Designing a minibinder against the arginine repressor

The target is the arginine repressor from the Terrabacteria group: MAGRSAGRTPPRDAGRSDREHRIREIIARHPVGTQEELAATLRRQGLAVTQATVSRDIKRLGLVKAPSGDGRPRYVLPERPSPVDVLRRLRLAIDEYVLSIDAGEDLVVIHTLTGCANAVAEAVDAMAWEDVVGTVAGDNTILVVPRRRAARARVLGRLRALIEGGLGDHRR

The starting binder has 63 residues: SKGLEIAFRLFLKVANLLEESPSPANIQKARDLLAEVRADHPEVPEADLSGSVELIDAVEARQ

The predicted pose of the binder on its target:
């Protein structure tokens, strides 16, 4: 839960951001065909939501109903990034914001320009590599959590290959 | 470390190819590159090739 700390009220924007994030996760994992189903799922996750709030969230996120594998319509984002688009975003983020990629004993560490870590971490997460459990971003530093020790070397090497290939492709 | 280097070079080649175009022709070229590495470098563990395999599979699934 981003921005939350024990005993403090989160910022108002953080509450809406958290709800929108959960909606994206829900529709990615489950066929949800109605506003009522979406609201019920959010309530099961502990979010107190009204139907009016869910309706506004659907409009704000631009969700549409599309056929699913079983023929029943479900909510989807109208355009999900393709794997190629995700890859392009990662390579651009690396080229534009990343200063270095290293590893400690257990983690891969990415250093970025100040204020750019979140954009890079989101791009890494979007690749959905099985070798990556997740990322934690500060202001200028990202910790990438490998699934296991052997995965660390693979993740480090993939990220470094994209640096070299991206920079090499644009150098004169 | 020699096996990892081969795997990362493959990953970059596959990434470049599919970024240029995710066409069925380029997907097949990417699979051919993967097969070539498997044939020419059987010492490379399959886990080291996972980045390339995952990318090819994800792009193909969107066709």
């Amino acid at each position: 839960m981003a921005g939350r700390s024990a005993g403090r009220t989160p910022p108002r924007d953080a509450g809406r951001s958290d709800r929108e994030h959960r909606i994206r996760e829900i529709i990615a994992r489950h066929p949800v065909g109605t506003q009522e189903e979406l609201a019920a799922t959010l309530r099961r996750q502990g979010l107190a939501v009204t139907q009016a709030t869910v309706s506004r969230d659907i409009k704000r996120l631009g969700l549409v109903k599309a056929p699913s594998g079983d023929g029943r319509p479900r909510y989807v984002l109208p355009e999900r990034p393709s794997p190629v688009d995700v890859l392009r975003r990662l390579r651009l983020a690396i080229d534009e914001y990343v200063l270095s990629i290293d590893a400690g004993e257990d983690l891969v560490v990415i250093h970025t320009l100040t204020g750019c870590a979140n954009a890079v971490a989101e791009a890494v997460d979007a690749m959905a590599w099985e070798d990556v459990v997740g990322t934690v971003a500060g202001d200028n530093t990202i910790l990438v959590v490998p699934r296991r020790r052997a995965a660390r070397a693979r993740v480090l090497g993939r990220l470094r290959a994209l640096i070299e290939g991206g920079l090499g492709d644009h150098r004169r | 470390s020699k096996g990892l280097e081969i795997a990362f070079r493959l990953f970059l080649k596959v990434a470049n190819l599919l970024e240029e175009s995710p066409s069925p022709a380029n997907i097949q070229k990417a699979r051919d590159l993967l097969a070539e590495v498997r044939a020419d470098h059987p010492e490379v563990p399959e886990a080291d090739l996972s980045g390339s395999v995952e990318l090819i599979d994800a792009v193909e699934a969107r066709q």

All structures and binding outcomes here are computed predictions, and none comes from an experiment.

Round 1 pairs two binder swaps, E19W and A47E. E19, on helix 1, touches the target's L87, makes a backbone hydrogen bond with R88 and forms a salt bridge with R91. A47, on helix 3, has a backbone hydrogen bond with target R154. With these swaps, predicted affinity falls sharply. E47 keeps its bond, but W19 only rests against R88 and R91, and both it and binder L55 lose touch with target L87. The bulky tryptophan may disturb that patch, though neither swap is tested alone.

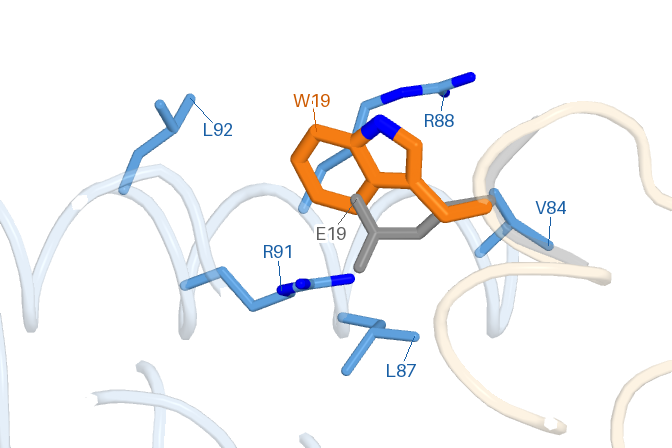
E19W beside target L87, R88 and R91, with the old side chain gray, the new one orange and target residues blue. These views use one predicted model apiece and draw its polar contacts as dashes; a bond that most other predictions lack is treated as absent in the text.

Round 2 tries A47L and L55D on helix 3, where A47 bonds to target R154 and L55 lies against target L87. This binder is predicted to engage far less tightly than the incumbent, the best design so far, which is still the start. No reliable bound structure emerges. Putting a charge against leucine is a plausible cause, but A47L could contribute.

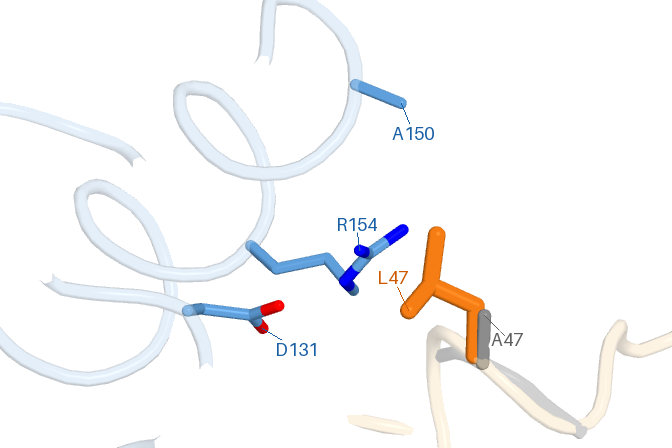
A47L overlaid on the earlier pose, near target D131, A150 and R154.

Round 3 makes E19L, replacing the glutamate that touches target L87, R88 and R91. The swap seems favorable to predicted binding, and this becomes the incumbent. L19 gives up the salt bridge, keeps the backbone bond and nestles against all three residues. Arginine has a greasy stem beneath its charged tip, so this patch probably rewards a nonpolar side chain of moderate size.

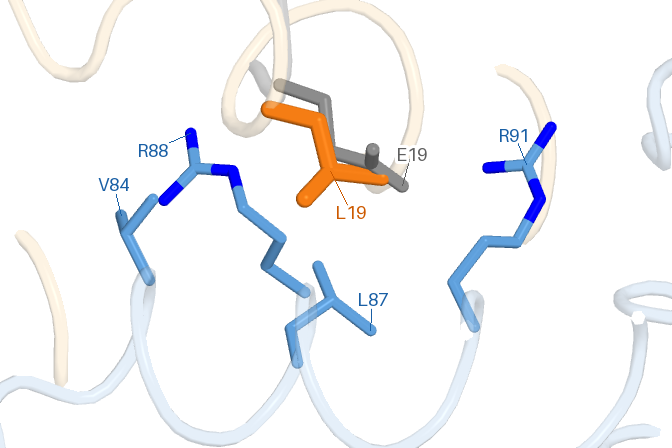
E19L with target V84, L87, R88 and R91.

Round 4 combines E54D and R62K on helix 3. E54 grazes target W129 and E130, while R62 hydrogen bonds to the backbone of target R80 and leans on P83. Together the swaps badly impair modelled binding. The shorter D54 has no lasting contact, and K62 keeps only P83. Both preserve charge, so reach and geometry may be the issue, though their effects cannot be separated.

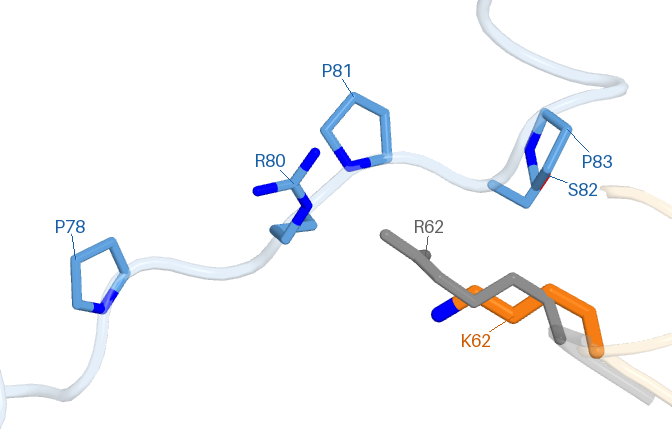
R62K beside the target stretch from R80 to P83.

Round 5 brings A58S to a helix 3 alanine that sits against target P83. Predicted affinity drops steeply. S58 still meets P83, but the binder shifts on the target. A hydroxyl is costly to bury without a partner, and a proline ring offers none, which may explain why so small an addition matters.

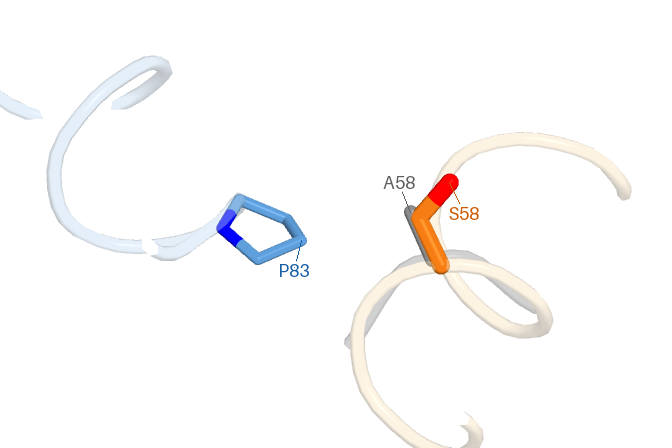
A58S next to target P83.

Round 6 tests P22I at a binder loop residue touching target V84. The variant is expected to bind less tightly than the incumbent. I22 still reaches V84, but binder V59 no longer does. Proline's rigidity may help arrange the loop and helix 3 around that valine.

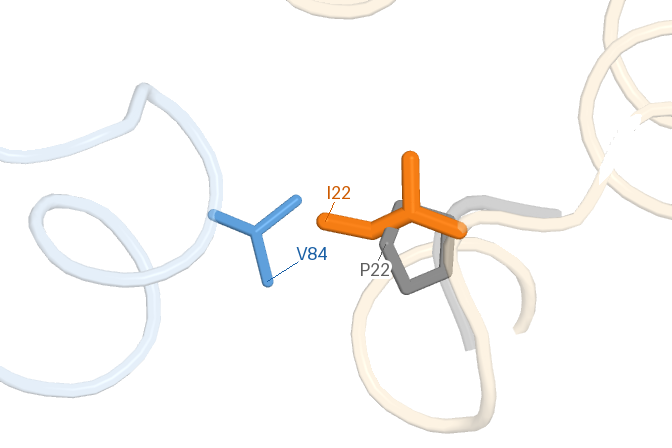
P22I next to target V84.

Round 7 introduces E60D and R62Y on helix 3. E60 has no persistent target contact, while R62 meets the target's R80 backbone and P83. The pair appears favorable to computed binding, and both swaps join the incumbent. Y62 keeps the hydrogen bond and lies against R80, S82 and P83, whereas D60 stays out of contact. A flat ring could suit this stretch, but the gain cannot be assigned to either swap alone.

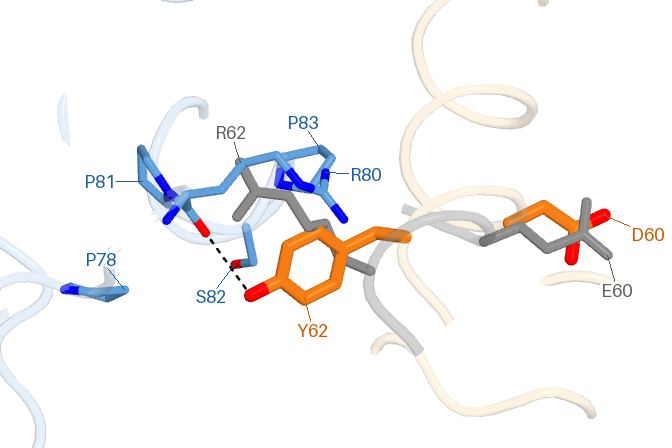
R62Y and E60D with target R80, P81, S82 and P83.

Round 8 makes F8W on helix 1, where the phenylalanine rests on target R154 and G157. The swap severely impairs predicted binding, and the binder can no longer be placed with confidence. Glycine lets a ring come close to the target helix, and tryptophan's double ring is probably too large for that space.

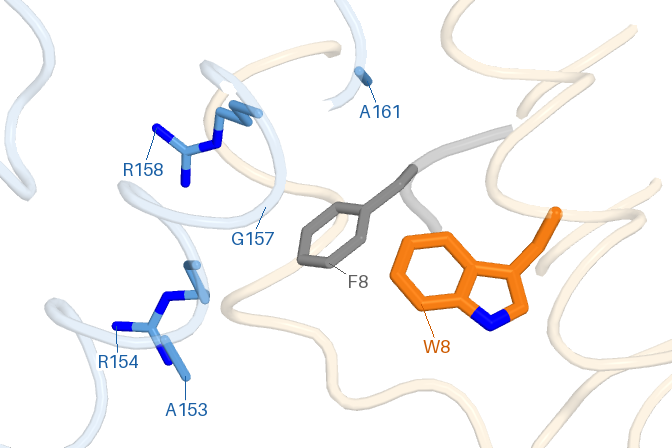
F8W overlaid on the earlier pose, near target R154, G157 and R158.

Round 9 puts L4P into helix 1, at a leucine that only brushes target A153 and R154. Modelled affinity falls. P4 makes no stable contact, and target R154 loses both its contact with binder F8 and its salt bridge with binder D48, although binder L12 picks up target A161. Proline likely distorts the helix, so the damage spreads beyond its own position.

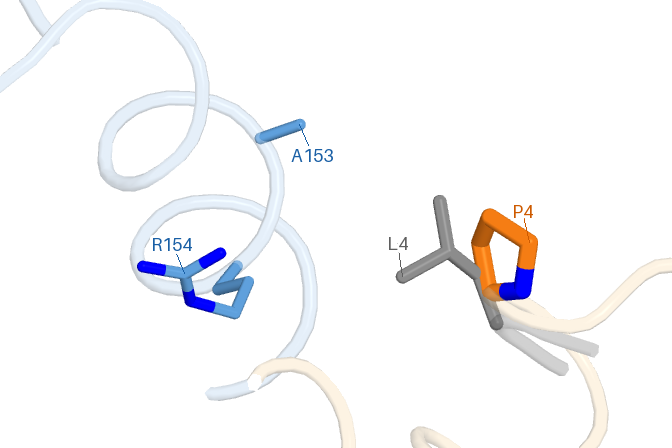
L4P with target A153 and R154.

Round 10 tries F11Q, replacing a helix 1 ring that presses on target R158 and L162. This binder is predicted to hold far less tightly than the incumbent, and it has no trustworthy bound structure. Polar glutamine presumably cannot replace a broad nonpolar surface against the leucine and the arginine stem.

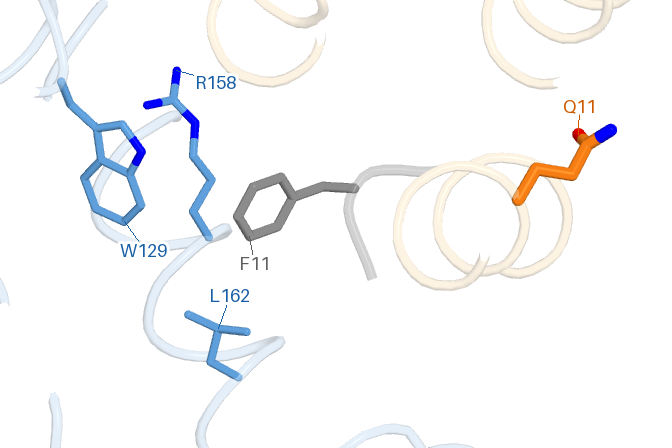
F11Q overlaid on the earlier pose, near target W129, R158 and L162.

Round 11 makes L12K on helix 1, where the leucine lies against target G165 and G166. The swap looks favorable to predicted binding and is carried forward. K12 merely skims target A161 and I163, so the contacts do not explain the gain. Lysine may simply suit a partly exposed edge.

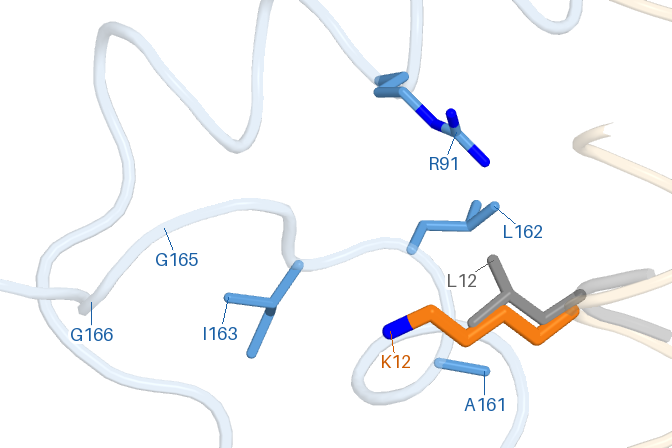
L12K with target A161, I163, G165 and G166.

Round 12 tests F8H at the ring resting on target R154 and G157. It has essentially no effect on computed binding, so F8 stays. H8 keeps both contacts, adds R158 and hydrogen bonds to the R154 backbone, while binder L4 also settles against R154. Taken with F8W, this suggests that the site accepts a single flat ring, even a polar one.

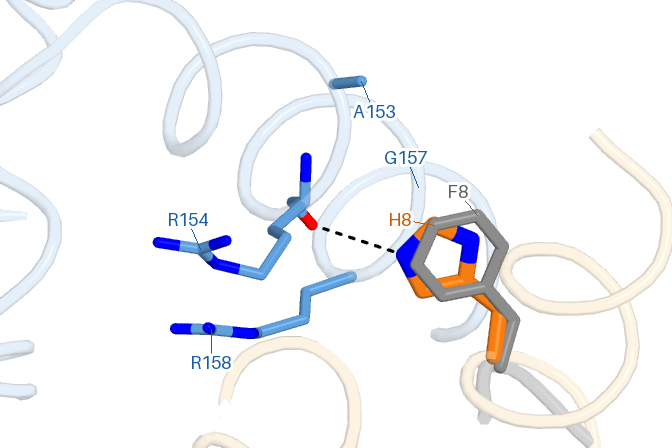
F8H with target R154, G157 and R158.

Round 13 applies N16T to a helix 1 asparagine that hydrogen bonds to target R91. Predicted affinity holds about steady, and the incumbent keeps N16. T16 makes no sustained contact, so the bond seems to be worth little, perhaps because water can satisfy the arginine just as well.

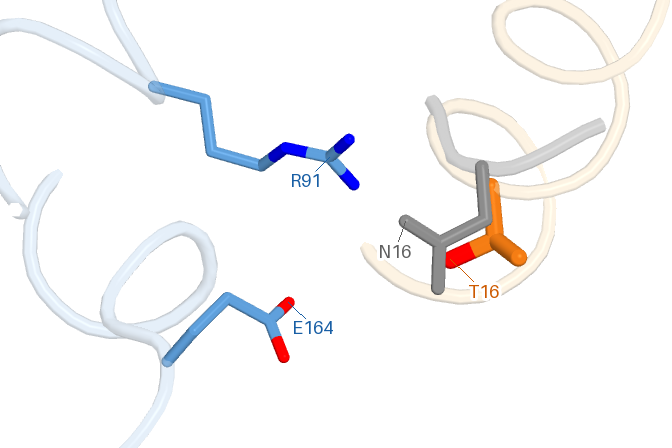
N16T with target R91 and E164.

Round 14 makes Y62D, replacing the tyrosine that now lies along target R80, S82 and P83. The variant is expected to bind about as tightly as the incumbent, which stays. D62 touches only P83. The ring's wider contacts therefore look dispensable here, another reason for caution in crediting tyrosine for round 7.

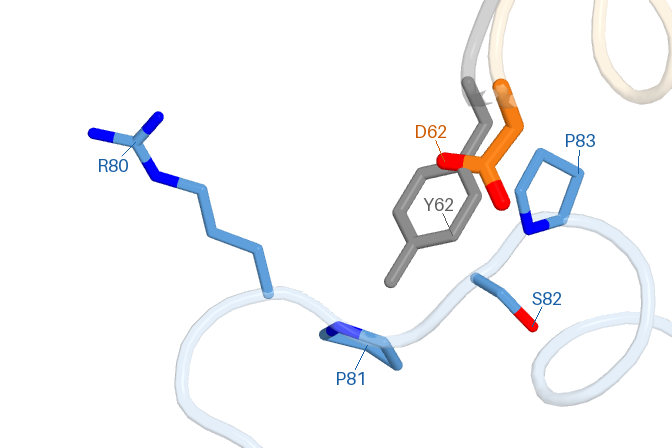
Y62D with target R80, S82 and P83.

Round 15 tries L19M at the leucine set against target L87, R88 and R91. The swap seems inconsequential for modelled binding, and L19 is retained. M19 keeps the same contacts and backbone bond, as might be expected of another medium-sized nonpolar side chain.

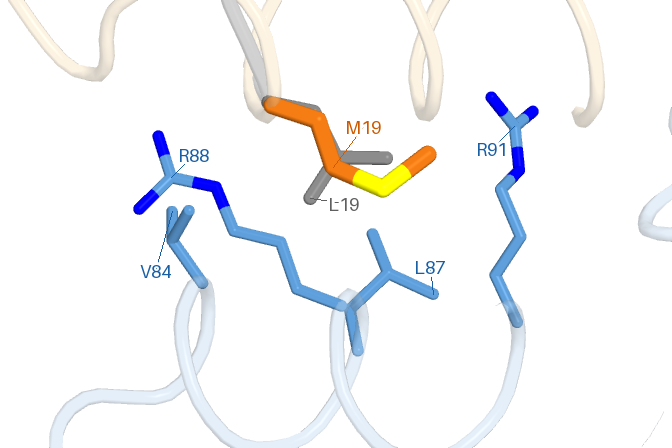
L19M with target L87, R88 and R91.

Round 16 tests Y62S, again removing the ring from target R80, S82 and P83. It leaves predicted binding about the same, so Y62 stays. S62 meets only P83, supporting the idea that this position does not need a large side chain.

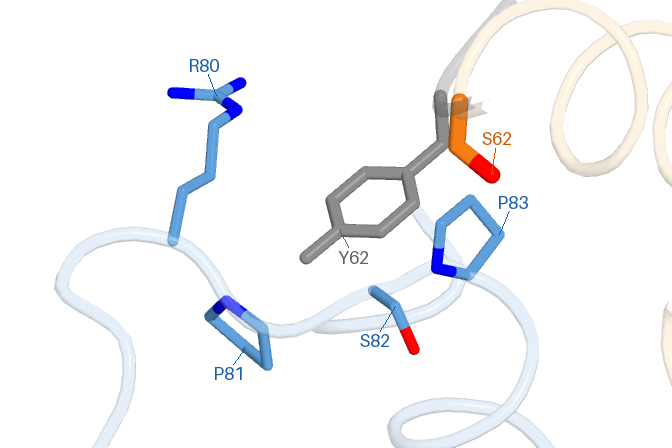
Y62S with target R80, S82 and P83.

The best design overall carries L12K, E19L, E60D and R62Y, has a confidently modelled interface, and is predicted to bind far better than the start: SKGLEIAFRLFKKVANLLLESPSPANIQKARDLLAEVRADHPEVPEADLSGSVELIDAVDAYQ

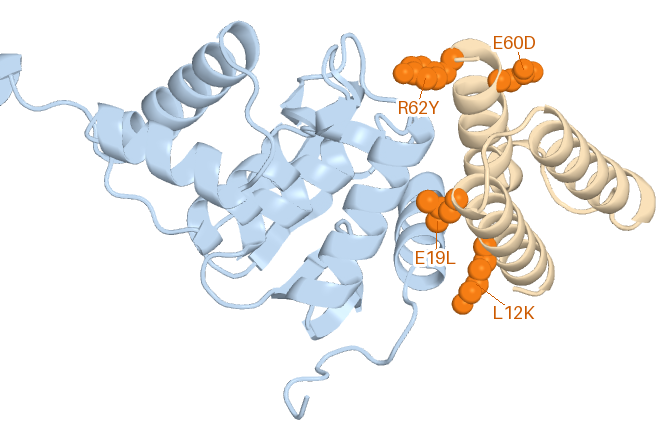
The final complex, with the target pale blue, the binder pale orange and side chains that differ from the start shown as orange spheres.

The predictions favor a binder that fits nonpolar side chains closely against two target patches. Against target R154, G157, R158 and L162, they favor a single ring at binder position 8, either phenylalanine or histidine, and phenylalanine at 11. Binder A47, D48 and S50 add polar contacts to those arginines, though their individual worth is untested. Against target P83, V84, L87, R88 and R91, the preference is for leucine or methionine at binder position 19, proline at 22, alanine at 58 and probably leucine at 55. Lysine is preferred to leucine at 12, while 16 tolerates threonine and 62 accepts tyrosine, aspartate or serine.

The predictions argue against tryptophan at binder position 8, polar replacements at 11 and 58, and proline at 4. Tryptophan at 19, aspartate at 54 or 55, lysine at 62 and larger residues at 47 also deserve caution, though each appears only alongside a second swap.